# Variants of a helical minibinder against a DUF6917 protein

The target was a DUF6917 domain-containing protein from Candidatus Bathyarchaeota, and the starting design was a 75-residue minibinder. Every structure and binding verdict here came from computation rather than experiment.

Target sequence: MVAPYDFRLIAPSVYGDRRPVEGLVVALLHVRFEDRGLRLIETRSRAVRLHDIHELMTTDEDASPGGGADRVRAVAFFEVDRPGLIVAGDMVTVDGEPLGALTGFDEAHMPNHMGIVVKTPSLDEPAVRVGSRVRFSAG

Starting design: SEQEEFERFMSRIDREAKEVQKNPDAKERVKGFRRLISMVQEYKRKETDVKRLVDADDFQSLLEYLLTTAEEEAQ

Predicted complex (target, then binder):
């Protein structure tokens, strides 16, 4: 009898030893939902590619991969200019100021764009403008 | 069993990915990672188990990151 193996074999260290991912805000959305019914995919990571345009979203709920959120702000579209891997739990900053932790991904609008959801302390309008720099890092 | 087939498949892809990463030729690494991604995508089209699909999907994200770094180096 062969014991099961943990097939996350390209190892937890790859998730920790990652270059930061960055992009520039290209449009502001200024939309808040109270009952969005947002559903986060179960997968905890996504590769983002150079020139991808994705949606930055926030929630003050305790959401996680495979879960959901109703109180959501659609903040901005941003264009990736430093590609890589982003993972639930990553620290997210805008213009160097902490926004919150990446909590999951919304793929309802793929292939057009992915929603990248960040847990924030409140749903107040964040200090984000066209040209703001968004940064994702392991910590 | 289906779980044993999955584990064998993922071990194969992991081993081959490590070998691709060792190749000093970035253009060859690009080819290798593209082939491995295609194999994982094909596996996912056949798989119905949610946990195995999520694991394969997460592994594909990692392979795509490795592909991106190889493409940059091959420039």
């Amino acid at each position: 009898m062969v014991a099961p193996y943990d097939f996350r074999l390209i190892a937890p260290s790859v998730y920790g030893d990652r270059r930061p991912v960055e992009g520039l805000v290209v449009a502001l959305l200024h939309v808040r939902f109270e009952d969005r019914g947002l559903r986060l995919i179960e997968t905890r990571s996504r590769a983002v590619r150079l020139h991808d345009i994705h949606e930055l979203m926030t929630t003050d709920e305790d959401a996680s991969p495979g879960g959901g959120a109703d109180r959501v702000r659609a903040v901005a579209f941003f264009e990736v200019d430093r590609p890589g891997l982003i993972v639930a739990g990553d620290m997210v900053t805008v213009d160097g100021e902490p926004l919150g932790a990446l909590t999951g991904f919304d793929e309802a609008h793929m292939p057009n764009h992915m929603g990248i959801v960040v847990k924030t302390p409140s749903l107040d309008e964040p200090a984000v403008r066209v040209g703001s720099r968004v940064r994702f890092s392991a910590g | 069993s289906e779980q044993e087939e999955f584990e064998r498949f993922m071990s194969r892809i992991d081993r081959e990915a490590k070998e691709v990463q060792k190749n000093p030729d970035a253009k060859e690494r690009v080819k290798g990672f593209r082939r491995l991604i295609s194999m994982v995508q094909e596996y996912k089209r056949k798989e119905t188990d949610v946990k195995r699909l999520v694991d394969a999907d997460d592994f594909q994200s990692l392979l795509e990151y490795l592909l991106t770094t190889a493409e940059e180096e091959a420039q």

The binder met the target mainly through helix 3. Its Val54 rested on target Glu42, while Asp57 hydrogen-bonded to target Thr43 and formed a salt bridge with Arg46. Binder Asp58 paired with target Arg44 and hydrogen-bonded to Tyr15 and Ser45, and binder Ser61 bonded to the target's Ser45 backbone and Arg46.

Binder Phe59 and Leu62 lay against target Ile10 and Val14, respectively. Farther along, Tyr65 covered target Gly84 and Leu85, Thr68 met target Pro83, and Glu72 paired with target Arg19. From helix 1, Met10 reached target Phe7. This design was the first incumbent.

## 1. T68I

Binder Thr68, which touched Pro83 in a target loop, became isoleucine. There was reason to expect that T68I made binding much stronger.

Ile68 kept the proline contact and also reached target Arg49. Elsewhere, binder Asp58 and Tyr65 gained hydrogen bonds to the target backbone at Arg44 and Arg19, respectively. A larger, nonpolar side chain probably suited the proline ring and the arginine's carbon chain better than a hydroxyl did. This variant became the incumbent.

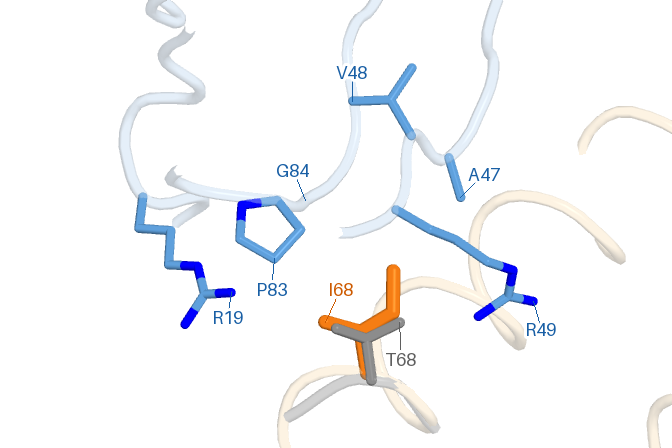
T68I beside target Arg49 and Pro83, with the old side chain in gray, the new one in orange and target residues in blue. Here and below, any dashes link polar atoms that lie close in one sampled model; the text goes by what most predictions agree on, which may be fewer bonds.

## 2. D58A and Y65P

Binder Asp58 hydrogen-bonded to target Arg44 and Ser45, while Tyr65 covered target Gly84 and Leu85 and bonded to the Arg19 backbone. Given D58A and Y65P, the model expected greatly diminished binding.

The binder could not be placed reliably. Alanine lacks aspartate's carboxylate, and proline both removes the aromatic ring and tends to disrupt a helix, so either mutation could have been responsible. The incumbent stayed.

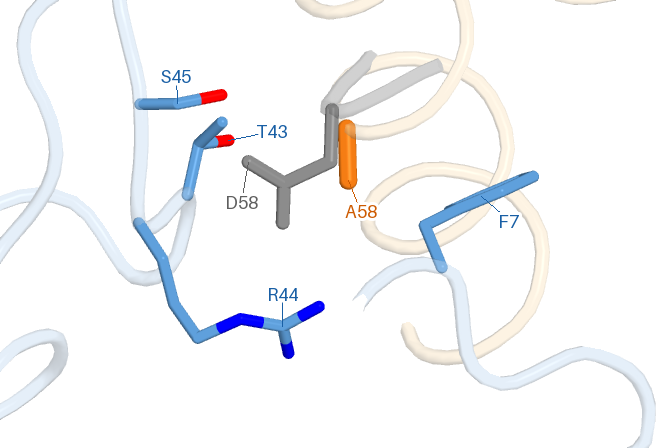
D58A near target Thr43, Arg44 and Ser45, with the variant laid onto the earlier design's pose.

## 3. S61I

Binder Ser61 sat against the target strand at Ser45 and Arg46, hydrogen-bonding to the Ser45 backbone. S61I was evaluated for its effect on binding, and the computed call was strongly unfavorable.

No dependable binding geometry emerged. Isoleucine branches at its beta carbon, next to the backbone, and may have crowded the space between helix and strand. The mutation was dropped.

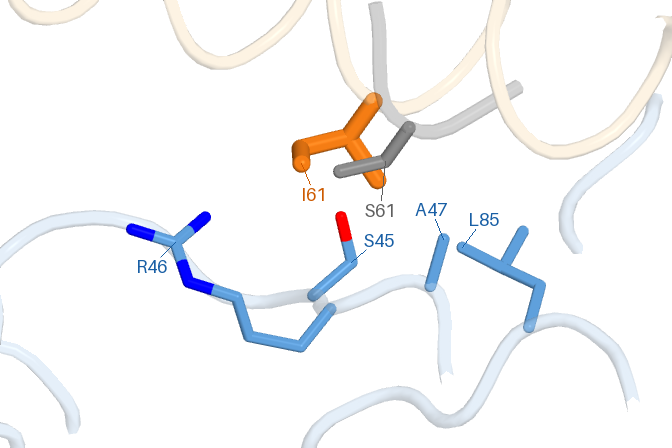
S61I beside target Ser45, Arg46 and Ala47.

## 4. E64R

Binder Glu64, which only grazed target Ala47, became arginine. There was reason to expect that E64R made binding neither appreciably stronger nor weaker.

Arg64 remained just as peripheral, which probably explained why the charge reversal mattered little. Binder Asp58 gained contact with target Pro4 and Ser61 bonded to target Arg46, while Tyr65 lost its bond to the target's Arg19 backbone. The incumbent was retained.

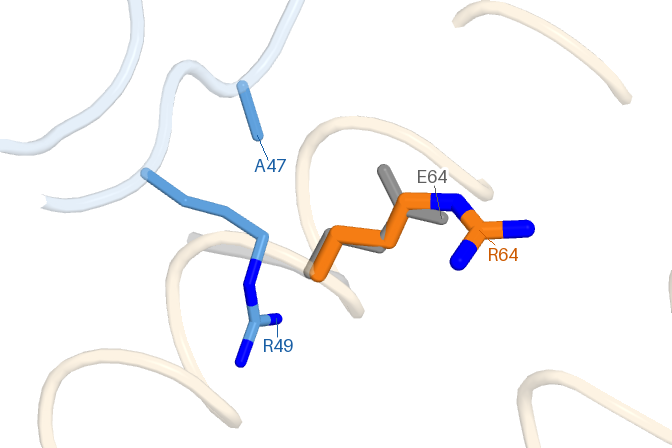
E64R near target Ala47 and Arg49.

## 5. D14M and D57N

Binder Asp14, on helix 1, brushed target Ile10, while Asp57 bonded to target Thr43 and paired with Arg46. Given D14M and D57N, the model expected diminished binding.

Met14 settled against target Leu9 and Ile10. Asn57 kept the hydrogen bond but, being neutral, lost the salt bridge. That loss may have outweighed the new nonpolar contact, although the mutations were not tested separately. Neither was kept.

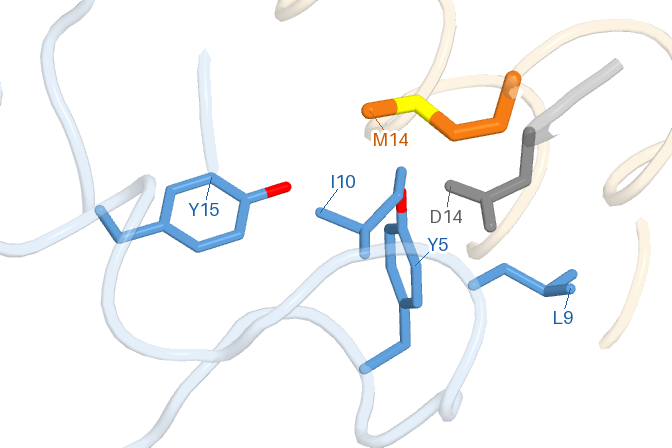
D14M beside target Leu9 and Ile10.

## 6. E64W and Y65T

Binder Glu64 skimmed target Ala47, and Tyr65 spanned target Gly84, Leu85 and the Arg19 backbone. E64W and Y65T were evaluated together, and the predicted effect on binding was strongly unfavorable.

Trp64 made only glancing contact with target Ala47 and Arg49, and binder Met10 picked up target Tyr5. Thr65 still touched Gly84 and Leu85 but lost the backbone bond. Glycine leaves a strand surface open to a flat ring, which threonine probably covered less well, though the tryptophan may also have contributed. The incumbent stood.

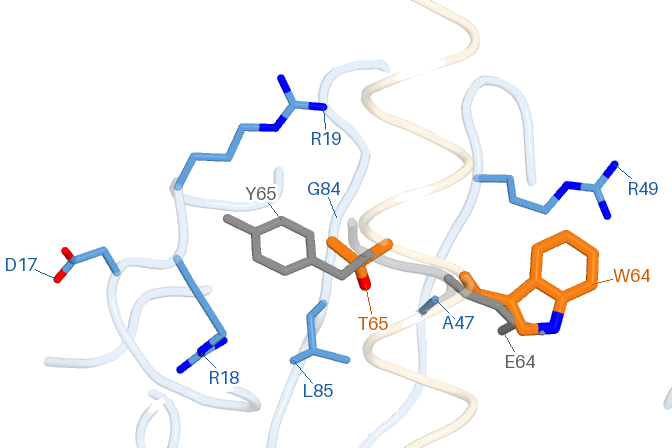
Y65T and E64W among target Arg19, Ala47, Arg49, Gly84 and Leu85.

## 7. E7W and Y65L

Binder Glu7, on helix 1, had no lasting target contact, whereas Tyr65 engaged target Arg19, Gly84 and Leu85. There was reason to expect that E7W with Y65L made binding much weaker.

Trp7 reached target Ala3 and Pro4, and binder Met10 met target Tyr5. Leu65 stayed on Gly84 and Leu85 without bonding to Arg19. Binder Asp58 also lost its bond to the target's Arg44 backbone, and Ser61 its contact with target Arg46. Hydrophobicity alone seemed a poor substitute for tyrosine's shape and reach, although Y65L was not isolated. Both mutations were discarded.

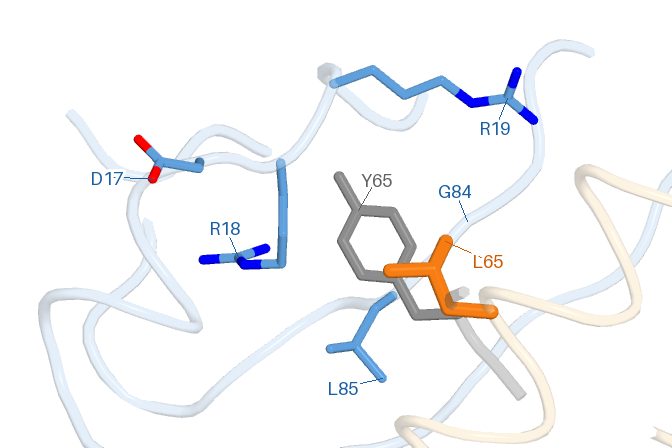
Y65L near target Arg19, Gly84 and Leu85.

## 8. D57P and E72D

Binder Asp57 engaged target Thr43 and Arg46, and Glu72 formed a salt bridge with target Arg19. Given D57P and E72D, the model expected sharply diminished binding.

The shorter Asp72 preserved its salt bridge. Pro57, however, hardly reached Thr43 and Arg46, losing both the hydrogen bond and the charge pairing. This pointed to position 57 as the likelier cause, without proving it. The incumbent was unchanged.

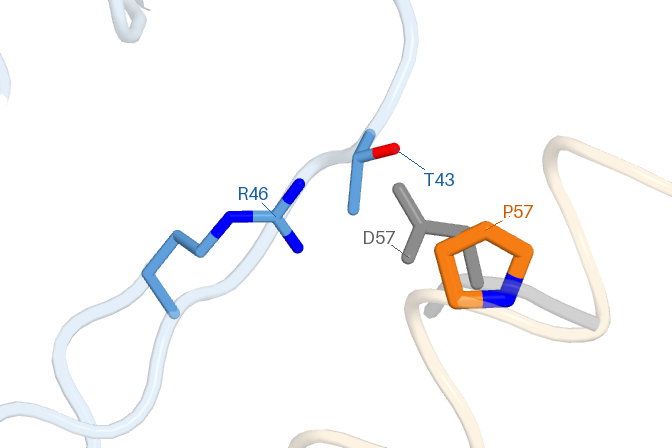
D57P beside target Thr43 and Arg46.

## 9. S61T and L62F

In the incumbent, binder Ser61 bonded to the target's Ser45 backbone, and Leu62 leaned on target Tyr15. S61T and L62F were evaluated together, and the computed call on binding was strongly unfavorable.

Thr61 bonded to target Arg46 instead and extended to Ala47, while Phe62 contacted target Tyr5 in place of Tyr15. Binder Asp58 lost its bonds to the target backbone at Arg44 and Ser45, as did Tyr65 at Arg19. The added bulk may have disturbed the seating of helix 3. Neither mutation was carried forward.

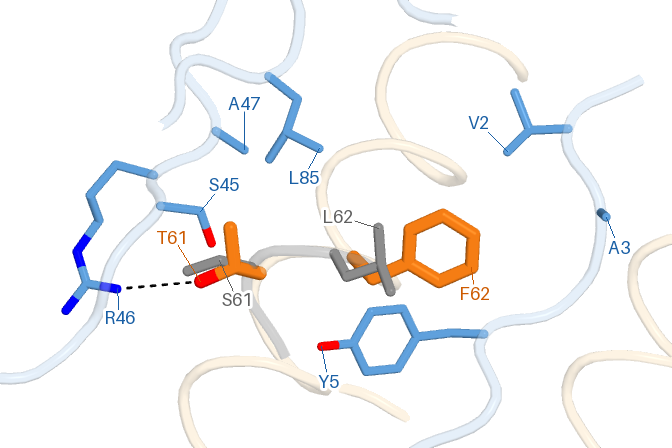
S61T and L62F near target Tyr5, Ser45, Arg46 and Ala47.

## 10. Q21W and S61W

Binder Gln21, on helix 1, had no consistent target partner, while Ser61 nestled against target Ser45 and Arg46. There was reason to expect that Q21W with S61W made binding much weaker.

Trp21 found no partner either. Trp61 lay on target Arg46 and Ala47, and binder Asp14 and Glu64 gained contacts with target Phe7 and Arg49, respectively. However, the hydrogen bonds from binder positions 58 and 61 to target Ser45 vanished, along with Tyr65's bond to target Arg19. The large ring at 61 was the more plausible cause, and the incumbent remained.

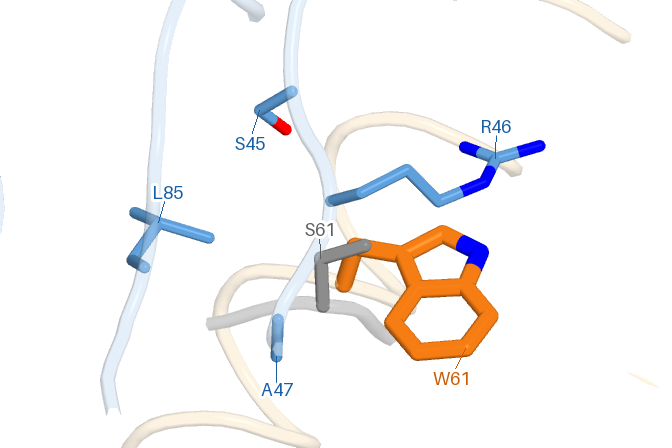
S61W beside target Ser45, Arg46 and Ala47.

## 11. S61N

Binder Ser61, hydrogen-bonded to the target's Ser45 backbone, became asparagine. Given S61N, the model expected essentially unaltered binding.

Asn61 lost that bond but stayed against target Ser45 and Arg46, and the neighboring hydrogen bonds survived. Binder Met10 and Lys18 gained contacts with target Tyr5 and Ile10, respectively. Serine's own bond therefore appeared dispensable when the replacement left its neighbors undisturbed. The mutation was not adopted.

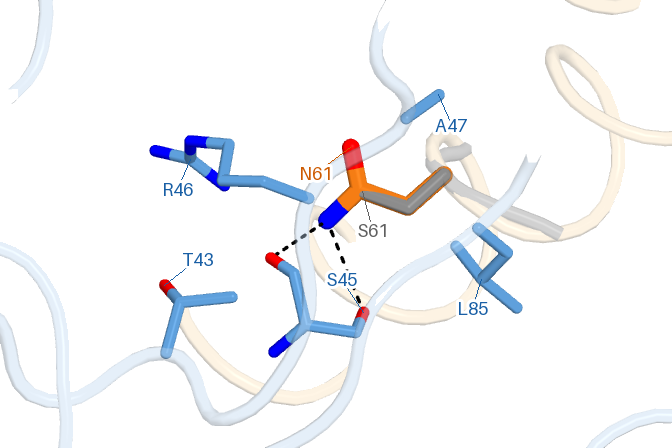
S61N near target Thr43, Ser45 and Arg46.

## 12. S61T

Binder Ser61, against target Ser45 and Arg46, became threonine with no accompanying mutation. S61T was evaluated, and its predicted effect on binding was strongly unfavorable.

Thr61 again touched target Ala47 and traded the Ser45 backbone bond for one to Arg46. Binder Asp58 and Tyr65 lost their bonds to the target backbone at Ser45 and Arg19. An added methyl group was thus enough for a large predicted loss without L62F. Since asparagine was tolerated and isoleucine was not, beta branching seemed the likely problem. The incumbent stayed.

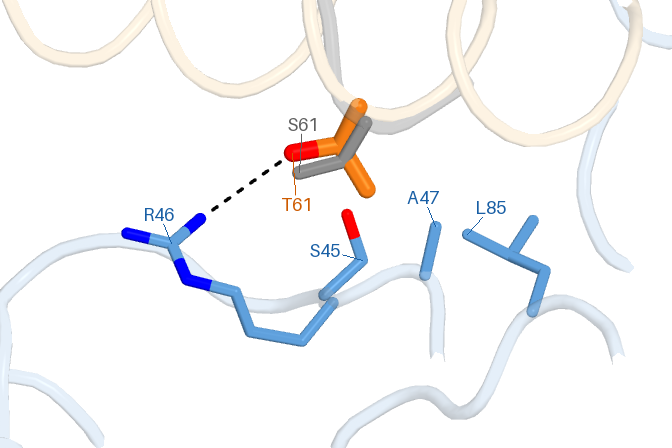
S61T beside target Ser45, Arg46 and Ala47.

## 13. V50R and L62V

Binder Val50, on helix 3, scarcely reached target Glu42, and Leu62 rested on target Tyr15. There was reason to expect that V50R with L62V made binding stronger.

Arg50 lay along Glu42 and formed a salt bridge with it, while Val62 contacted both Val14 and Tyr15 in a target helix. The new charge pair, a snugger fit of the smaller side chain, or both could have explained the gain. This variant, which retained T68I, became the incumbent.

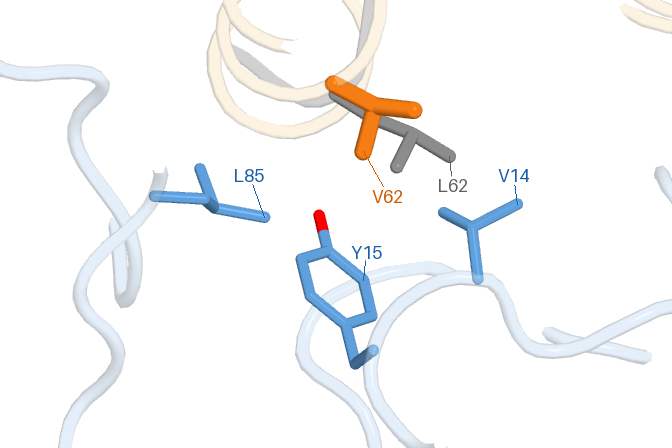
L62V among target Val14, Tyr15 and Leu85.

## 14. D55Y and D58V

Binder Asp55 grazed target Pro4. Binder Asp58 paired with target Arg44 and hydrogen-bonded to Ser45 and to the backbone of both residues. Given D55Y and D58V, the model expected greatly diminished binding.

Tyr55 held no stable contact, and Val58 touched target Ile10 and Thr43 without any polar bonds. The binder shifted: Phe59 left target Ile10, Val62 left target Tyr15, and Tyr65 lost its bond to target Arg19. Removing the carboxylate at 58 probably released an anchor, although D55Y could have contributed. Both mutations were dropped.

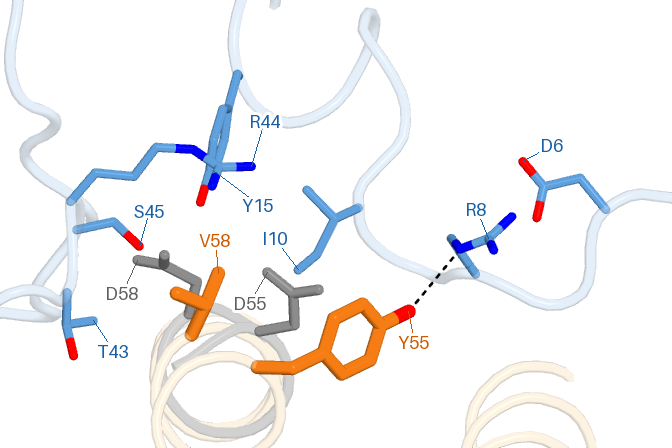
D58V and D55Y near target Ile10, Thr43, Arg44 and Ser45.

## 15. E7R

Binder Glu7, which had no persistent target contact, became arginine. E7R was evaluated for its effect on binding, and the computed call was neutral.

Arg7 likewise found no regular partner, suggesting that charge at this helix 1 position mattered little. The incumbent was retained.

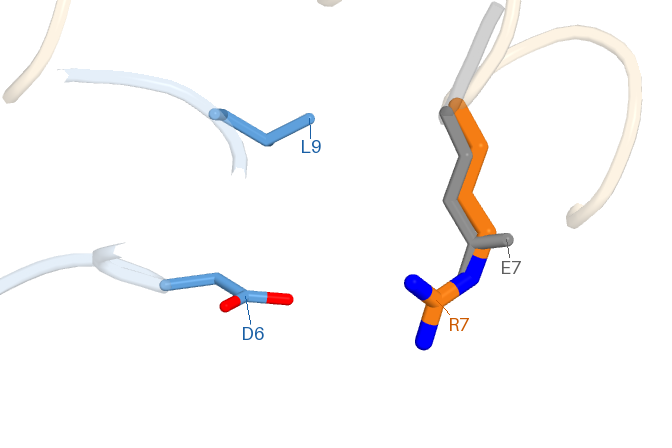
E7R with target Asp6 and Leu9.

## 16. E71N

Binder Glu71, on helix 3, made only faint contact with target Arg49. There was reason to expect that E71N made binding much weaker.

The variant had no reliable placement, and the faint original contact did not explain so large an effect. Lost long-range attraction to the arginine or asparagine's lower helix propensity were possibilities only. The mutation was not kept.

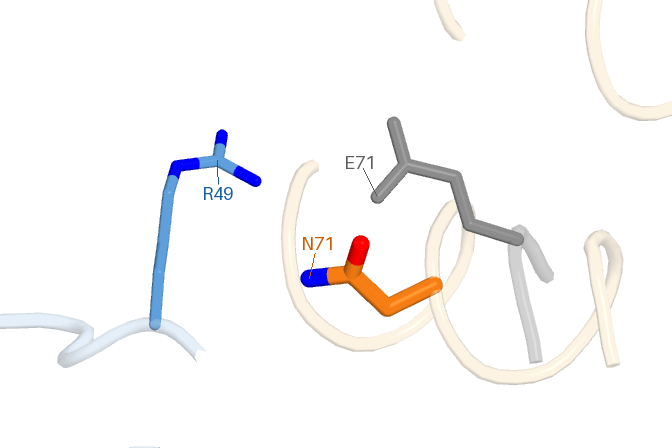
E71N near target Arg49, with the variant laid onto the earlier design's pose.

## The best design and what the target favors

Variant 13, carrying V50R, L62V and T68I, was the best overall. Its interface was confidently modelled, and it was predicted to bind far better than the starting design.

Final sequence: SEQEEFERFMSRIDREAKEVQKNPDAKERVKGFRRLISMVQEYKRKETDRKRLVDADDFQSVLEYLLITAEEEAQ

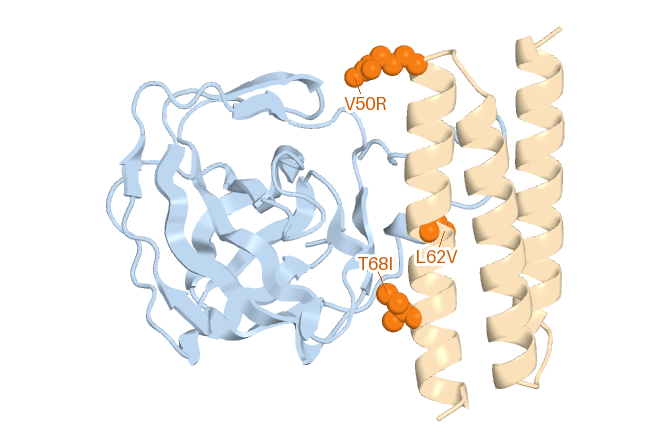
The final complex, with the target in pale blue, the binder in pale orange and the side chains that differ from the start as orange spheres.

The predictions favored a helix that complemented the target's stretch from Glu42 to Arg46. Binder Asp57 and Asp58 supplied salt bridges and hydrogen bonds there, and Arg50, introduced alongside Val62, matched target Glu42. Binder position 61 suited a compact polar side chain without beta branching, either serine or asparagine.

The favored nonpolar contacts placed binder Met10 and Phe59 on target Ile10, Val62 on target Val14 and Tyr15, and Tyr65 across target Gly84 and Leu85. Binder Ile68, against target Arg49 and Pro83, gave the only predicted gain traceable to a single mutation. Either acidic residue at binder position 72 maintained the salt bridge to target Arg19.

Charge reversals at binder positions 7 and 64 made little computed difference. The predictions disfavored threonine or isoleucine at 61 and asparagine at 71. On the less direct evidence of paired mutations, they also disfavored tryptophan at 61, proline in helix 3, loss of the acid at 57 or 58, and replacement of Tyr65 with a nonaromatic residue.